Antibody variants against the TusD homolog of Haemophilus influenzae

The target was the sulfurtransferase TusD homolog from Haemophilus influenzae: MRYVIAVKSPIYGKQGAFLAYQFAESLIKKEHEISQIFFFQDGVSNGNALVYPANDEVNLQKHWQMFSITYNVPLHLCVAASQRRGVVDNLTTPTTAHYNLAEGFTIAGLGEFIAASLNADRVITL

The starting antibody Fv, numbered sequentially along each chain, was: VH: QVQLVQSGAEVKKPGASVKVSCKAFGYTFTGYNIHWVRQAPGQGLEWVGWINFKVGYKRYAQKFQGRVTMTRDTSISTAYMELSRLRSDDTAVYYCARGNLQLGFALDSWGQGTMVTVSS VL: DIQMTQSPSSVSASVGDRVTIACQASQYISSYLNWYQQRPGKAPQLLIYKASTLQSGVPSRFSGSGSGTDFTLTINSLQPEDFATYYCQQLSGVKYTFGGGTKLEIK

Structure prediction before any mutation:
């Protein structure tokens, strides 16, 4: 089946993003397809290069990046949520010389998420 | 710098199989996925599929499903594409290319191409 | 499957001209569109990724724009070495699709 996964949980401090990652891995192992991972609300912190784990925490951002290249799954950050939470790239926020969008993540509009969701069999929010 | 070196040209008869190799040099960690793209003489580029080099996870274009097999041997840094039940319209240059996550999955390094000719 | 319509199929232009090549996706692909240059007898080379970002070493006379479904590649002040065929490529999801190509002839 084809899935879209929406993640609202922040990368650290709560378990929701880690559970979303484990769910995404389980879907791939069961030979389902994932058309994208969409990070919104506090979930945009998953794509913030300036957010670091504690020494005894899993580096979930690197796990997302490895997951993405291994299975060709896009990692999208909601543009509005990113702007409100200070996650910036040089394409959508041209007024700064400094960008903190993590490699392998893309700031994307709600339209791409809606289109992917309409073509999916399931949409799961975590 | 990643460099992809492919096996030499092949001439095959219809109904046969061909196996093209692609050896990777310059082990940049971001080059996990190896794609195969073909180009018939005078024609455009056509995506065949990809294989993840580390894990072996793969996807094929629907057109090639059932005829193509992609494999890799991590001990010699080599990916393979095998195409079976060859037809004359499989005559093409077959390229391997690396997908780069940091470049939005763009194909940032390409092999030199392998000419496969299918004729009676 | 996402269809990529690339136009024109060929264009003839002089050195110093501005050339624009269009690519249209059948579905929304955000900015997941790349441009490749292929010189005769050579493998393709990446020019532009994520619709508008130049690959390292690509001259600034090349630019890409667009998002969603409509994309353009622009070459300002065309040079003799720009004689080549140009391909757009979408990579939304698990399937990759190339445009039909645009052959650029200098003259």
């Amino acid at each position: 089946m084809r899935y879209v996964i929406a993640v609202k949980s922040p990368i650290y401090g709560k378990q929701g993003a880690f559970l979303a990652y484990q769910f995404a891995e389980s879907l791939i192992k069961k030979e389902h397809e994932i058309s994208q991972i969409f990070f919104f609300q506090d979930g945009v912190s998953n794509g913030n290069a300036l957010v670091y784990p504690a020494n005894d925490e899993v580096n979930l951002q690197k796990h997302w990046q490895m997951f993405s290249i291994t299975y060709n799954v896009p990692l999208h950050l909601c543009v509005a949520a990113s702007q409100r939470r200070g996650v910036v790239d040089n394409l959508t926020t041209p007024t700064t010389a400094h960008y903190n969008l993590a490699e392998g993540f893309t700031i994307a509009g709600l339209g791409e998420f809606i289109a992917a969701s309409l073509n999916a069999d399931r949409v799961i929010t975590l | 710098q990643v460099q992809l070196v492919q096996s030499g040209a092949e001439v095959k008869k219809p109904g046969a199989s061909v196996k093209v190799s692609c050896k990777a040099f310059g082990y940049t960690f971001t080059g996990y996925n190896i794609h195969w793209v073909r180009q018939a003489p005078g024609q455009g580029l056509e995506w065949v599929g990809w294989i993840n080099f580390k894990v072996g996870y793969k996807r094929y274009a629907q057109k090639f499903q059932g005829r193509v097999t992609m494999t890799r041997d991590t001990s010699i840094s080599t990916a393979y594409m095998e195409l079976s039940r060859l037809r004359s319209d499989d005559t093409a240059v077959y390229y391997c290319a690396r997908g780069n996550l940091q470049l939005g999955f763009a194909l940032d390094s390409w092999g030199q191409g392998t000419m496969v000719t299918v004729s009676s | 499957d996402i269809q990529m319509t690339q136009s024109p199929s060929s264009v003839s232009a002089s050195v110093g001209d501005r050339v624009t090549i269009a690519c249209q996706a059948s579905q929304y692909i955000s900015s997941y569109l790349n441009w490749y240059q292929q010189r005769p007898g050579k493998a393709p080379q990446l020019l532009i990724y994520k619709a508008s970002t130049l690959q390292s070493g690509v001259p600034s006379r090349f630019s890409g724009s667009g998002s969603g479904t409509d994309f353009t590649l622009t070459i300002n002040s065309l040079q003799p070495e720009d004689f080549a065929t140009y391909y757009c490529q979408q990579l939304s999801g698990v399937k990759y699709t190339f445009g039909g190509g645009t052959k650029l002839e200098i003259k």

All structures and binding effects described here were computed, and none was measured.

Variant 1. With heavy-chain N33L/N52Y/L101N, the antibody was predicted to bind more loosely than the starting design. The replacements touched all three heavy-chain loops, exchanging two small polar asparagines for leucine and a bulky tyrosine, and a hydrophobic leucine for asparagine. Neither design could be placed reliably on the target, so contacts could not explain the result, and no single replacement could be blamed. The starting design remained the template, meaning the best design so far, on which each new variant was built.

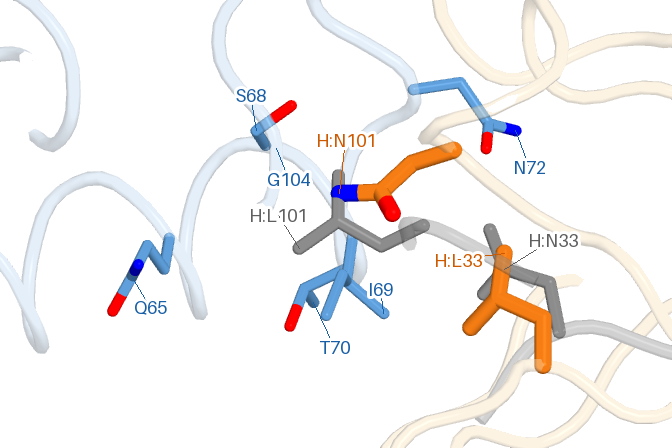
Heavy-chain L101N and N33L, with old side chains in gray, new ones in orange, and target Gln65, Ser68, Ile69, Thr70, Asn72 and Gly104 in blue. These views use one predicted model apiece and draw its polar contacts as dashes; a bond that most other predictions lack is treated as absent in the text.

Variant 2. Introducing heavy-chain T30Y/Y32V with light-chain S92N lowered predicted binding. The first heavy-chain loop gained an aromatic ring at one position and lost one at another, while the third light-chain loop traded a hydroxyl for an amide. The binding geometry was still uncertain, which left the decline without a structural explanation. None of these replacements was kept.

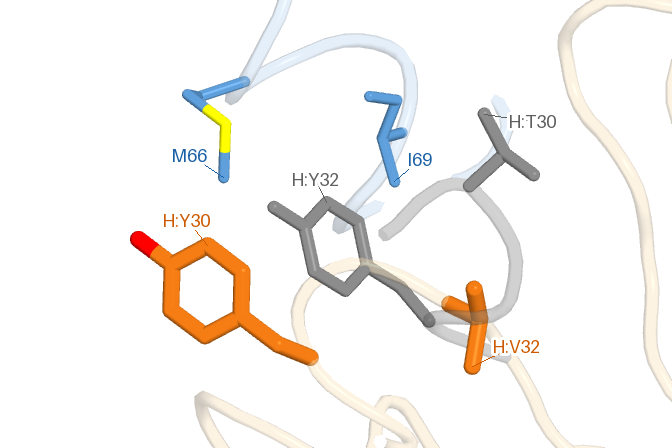
Heavy-chain T30Y/Y32V near target Met66 and Ile69, with the old binder overlaid on the new pose.

Variant 3. For the light-chain S92Y variant, computed affinity fell relative to the template. A small serine in the third light-chain loop became a large aromatic residue, but without a dependable model of either complex, nothing could be said about what the ring touched. The starting design stayed as the template.

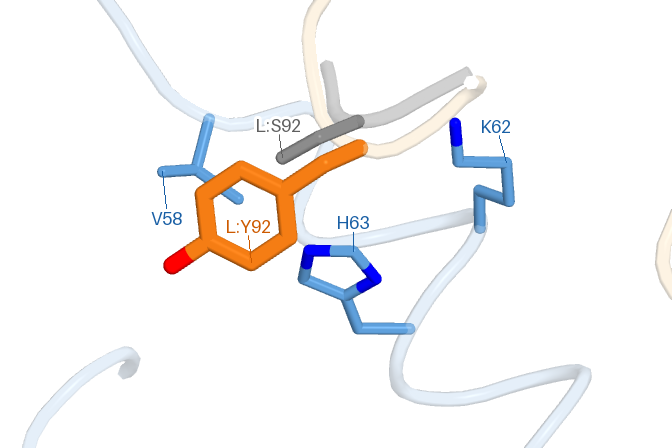
Light-chain S92Y near target Val58, Lys62 and His63, with the old binder overlaid on the new pose.

Variant 4. When the binder underwent light-chain V94H, its complex was predicted to form more readily. The valine version had no well-defined placement, whereas light-chain His94 lay against target Glu33 and Tyr71 and hydrogen-bonded to the backbone of target Ile34 and Tyr71. A valine side chain cannot make hydrogen bonds, so a polar residue plausibly suited these accessible backbone groups better. This variant became the template.

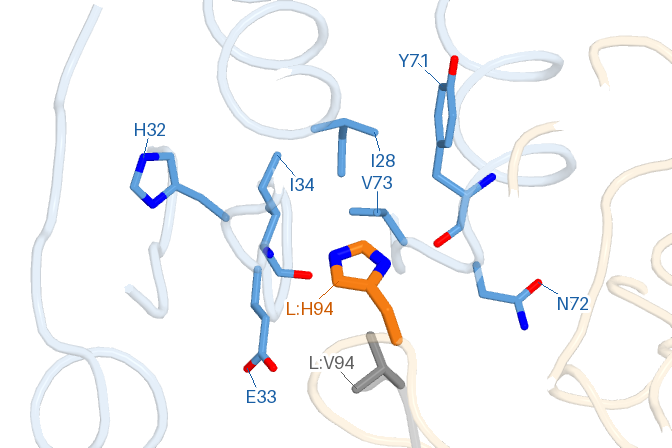
Light-chain V94H among target residues including Glu33, Ile34 and Tyr71.

Variant 5. Against the new template, light-chain S92Y was predicted to make a better binder. Serine had made no lasting contact, while tyrosine reached Ser35 on a target strand. Elsewhere, light-chain Tyr28 gained a hydrogen bond to target Glu112, light-chain Ser30 stopped packing against that glutamate, and light-chain His94 lost both contacts with target Tyr71. The same replacement had been unfavorable in variant 3, so its effect depended on light-chain position 94, perhaps because the ring helped only once the loop was seated. It was carried forward.

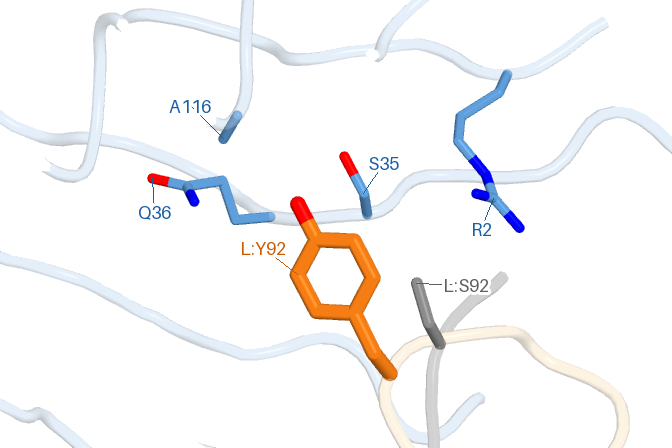
Light-chain S92Y with target Arg2, Ser35, Gln36 and Ala116.

Variant 6. With heavy-chain F53P/K54H/L101V, the antibody was predicted to bind far more tightly. Heavy-chain position 53 had no persistent contact before or after, and position 54 only grazed target Met66 in either form. Heavy-chain Leu101 had rested on target Ser68, Ile69 and Gly104, of which the shorter valine retained only Ile69, and heavy-chain Val55 lost its packing against target Thr70. These contacts did not explain so large a gain. Proline and valine both restrict backbone motion and may have steadied their loops, but no replacement was tested alone. All three entered the template.

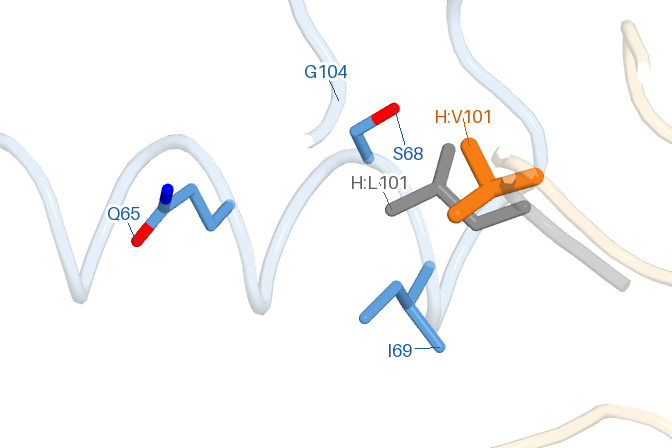
Heavy-chain L101V with target Gln65, Ser68, Ile69 and Gly104.

Variant 7. Introducing light-chain I29V/H94S left predicted binding essentially intact. Light-chain position 29 made no stable contact with either side chain. At position 94, serine only brushed target Glu33, giving up the histidine's packing there and its hydrogen bond to the backbone of target Ile34. Light-chain Tyr28 also lost its packing against target Glu112. A new salt bridge between heavy-chain Arg59 and target Glu31 may have offset these losses. The template was unchanged.

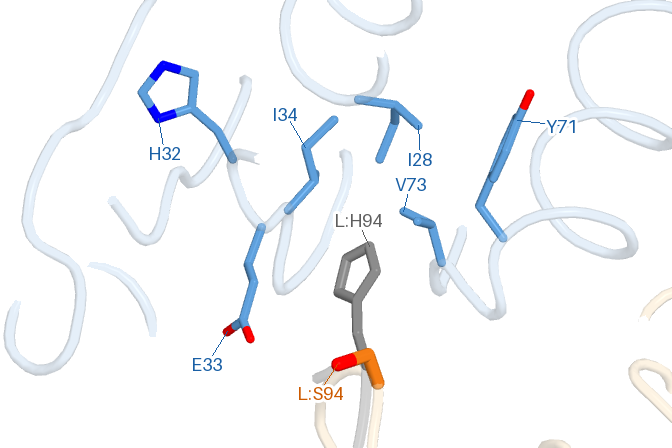
Light-chain H94S among target residues including Glu33, Ile34 and Tyr71.

Variant 8. For the light-chain S31N variant, modelled affinity stayed about level. Neither serine nor asparagine engaged the target steadily, consistent with a position that could accept either small polar residue. Light-chain Tyr28 again lost its packing against target Glu112, which suggested that this particular contact mattered little. The replacement was not kept.

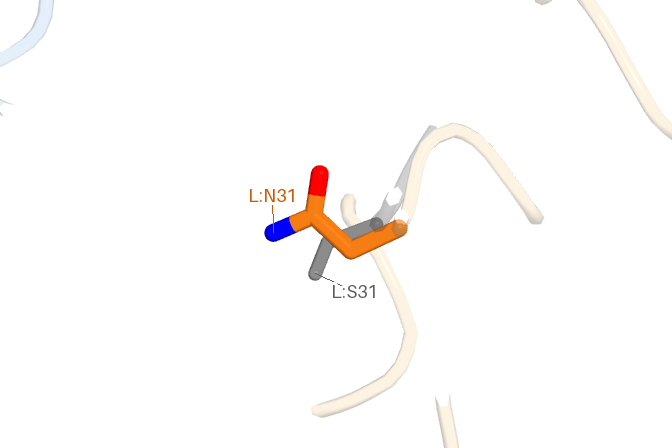
Light-chain S31N, with no target residue near enough to be drawn.

Variant 9. When the binder underwent light-chain L91S/H94S, its complex was expected to form more readily. Light-chain position 91 had no lasting contact as leucine or serine. At position 94, a hydrogen bond from serine to target Glu33 took the place of the histidine's packing on Glu33 and its bond to the backbone of target Ile34. Because H94S had brought no gain alongside I29V, shrinking residue 91 may have let the loop settle more favorably, although L91S was never isolated. Both replacements joined the template.

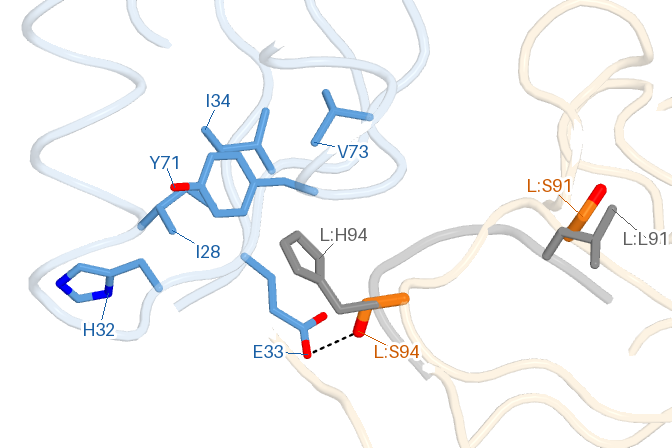
Light-chain L91S/H94S with target residues including Glu33, Ile34, Tyr71 and Val73.

Variant 10. Against the template, light-chain S31N/S94G was predicted to leave the binder about unchanged. Light-chain position 31 still made no steady contact, and glycine at 94 gave up the hydrogen bond to target Glu33. Heavy-chain Asn33 meanwhile gained a bond to the backbone of target Thr70. The serine's bond therefore seemed either minor or readily compensated. Neither replacement was carried forward.

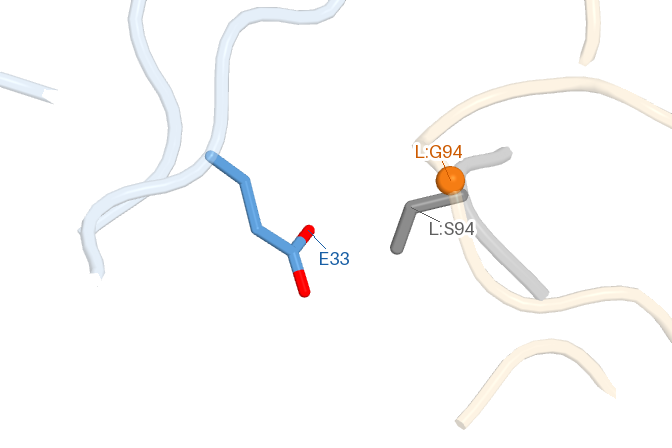
Light-chain S94G beside target Glu33.

Variant 11. With heavy-chain Y32H, the antibody was predicted to bind much as the template did. Both rings made only glancing contact with target Ile69, so the smaller, more polar histidine probably had little packing to lose. Heavy-chain Gln102 gained a hydrogen bond to the backbone of target Gly104, without evident benefit. The template kept its tyrosine.

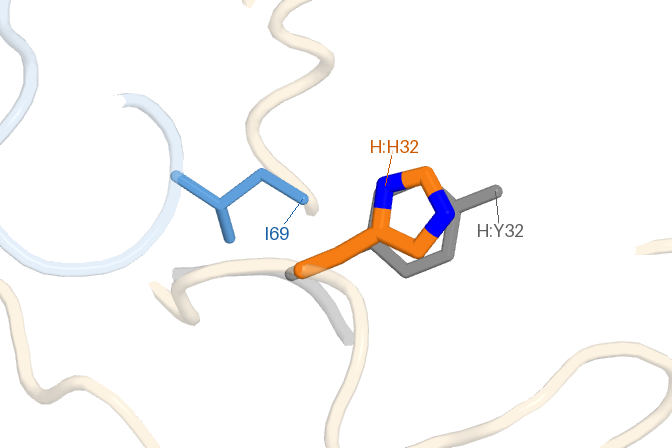
Heavy-chain Y32H beside target Ile69.

Variant 12. Introducing heavy-chain N33W sharply lowered predicted binding. The asparagine had hydrogen-bonded to the backbone of target Ile69 and to target Asn72, where a helix gives way to a loop. With tryptophan, the antibody no longer had a reliable placement. The large indole probably could neither fit that space nor reproduce the compact amide's hydrogen bonds. The replacement was discarded.

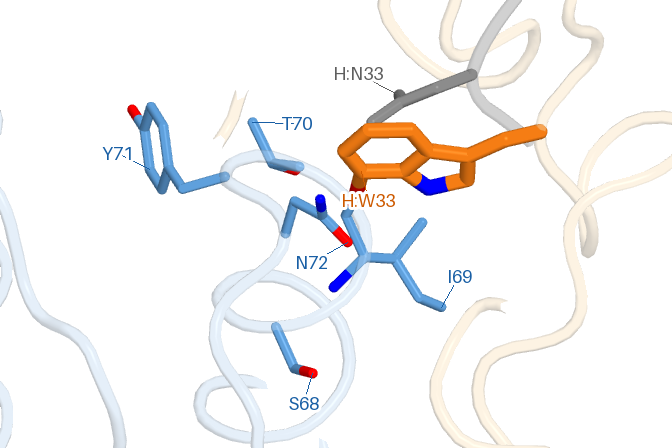
Heavy-chain N33W with target Ser68, Ile69, Thr70, Tyr71 and Asn72.

Variant 13. For the light-chain Y32N variant, computed affinity fell. Tyrosine had lain against target Pro74 and His76 and hydrogen-bonded to the latter, whereas the shorter asparagine held no steady contact. Light-chain Tyr28 also lost its hydrogen bonds to target Glu112, and heavy-chain Trp50 lost its packing against target Asn72. New contacts from heavy-chain Asn33 to the backbone of target Thr70, and from light-chain Tyr92 to target Arg2 and Ser35, did not make up the difference. This site appeared to need the reach and flat surface of the ring, and the template retained it.

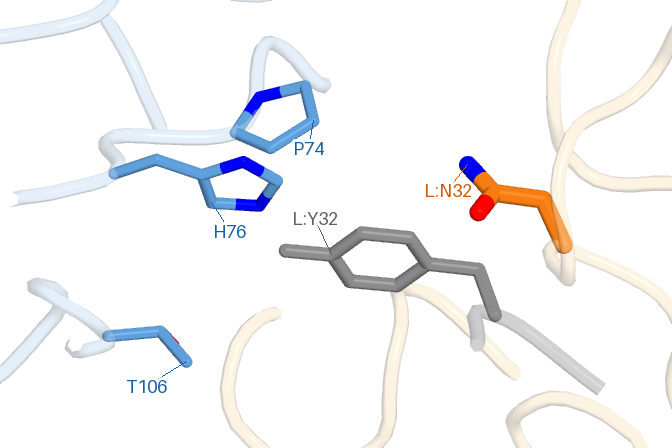
Light-chain Y32N with target Pro74, His76 and Thr106.

Variant 14. When the binder underwent heavy-chain H54N with light-chain S91G, its complex was predicted to form about as readily. Heavy-chain position 54 still only skimmed target Met66, while light-chain Gly91 lightly touched target Asn72 where serine had made no stable contact. Light-chain Tyr92 gained a hydrogen bond to target Gln36 and packing against target Pro74. In return, heavy-chain Asn33 lost its bond to target Asn72, and light-chain Tyr28 its packing against target Asn119. The gains and losses may have cancelled, and the template stood.

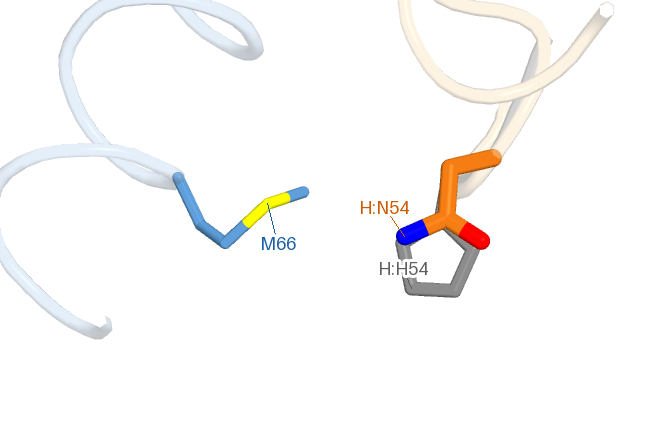
Heavy-chain H54N beside target Met66.

The best design overall was variant 9, which was predicted to bind far better than the start. It differed from the start by heavy-chain F53P/K54H/L101V and light-chain L91S/S92Y/V94S.

Its sequence was: VH: QVQLVQSGAEVKKPGASVKVSCKAFGYTFTGYNIHWVRQAPGQGLEWVGWINPHVGYKRYAQKFQGRVTMTRDTSISTAYMELSRLRSDDTAVYYCARGNVQLGFALDSWGQGTMVTVSS VL: DIQMTQSPSSVSASVGDRVTIACQASQYISSYLNWYQQRPGKAPQLLIYKASTLQSGVPSRFSGSGSGTDFTLTINSLQPEDFATYYCQQSYGSKYTFGGGTKLEIK

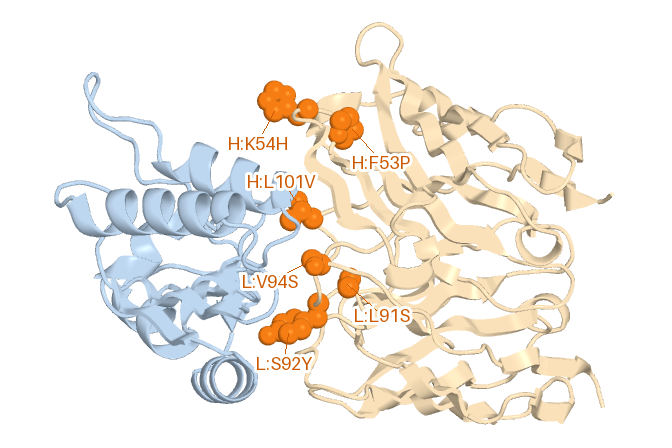
The whole final complex, with the target in pale blue, the binder in pale orange, and side chains that differ from the start as orange spheres.

On the heavy-chain side, the predictions favored a compact hydrogen-bonding residue and aromatic packing around target Ile69 to Pro74. Heavy-chain Asn33 supplied the hydrogen bonds, helped at target Asn72 by light-chain Tyr96. Heavy-chain Trp50, Tyr57 and Phe105 laid their rings along this stretch, while heavy-chain Val101, Asn52 and Gln102 met target Ile69, Thr70 and Glu103, respectively. Heavy-chain Pro53, His54 and Val101 were favored as a set, although the histidine appeared replaceable.

On the light-chain side, the predictions favored tyrosines, which combine a packing surface with a hydroxyl. Light-chain Tyr32 covered target Pro74 and His76, and light-chain Tyr92 reached target Ser35, helping only after Val94 had been replaced. Light-chain Tyr28 lay along the target helix from Glu112 to Asn119 and, like light-chain Ser30, hydrogen-bonded to Glu112, while light-chain Lys50 bonded to target Thr106. Serine was favored jointly at light-chain positions 91 and 94, with glycine tolerated at either.

The predictions argued against a bulky ring at heavy-chain position 33, a short side chain at light-chain position 32, and valine at light-chain position 94. They also argued against choosing replacements by added contacts alone, since several variants gained a hydrogen bond with no rise in predicted affinity.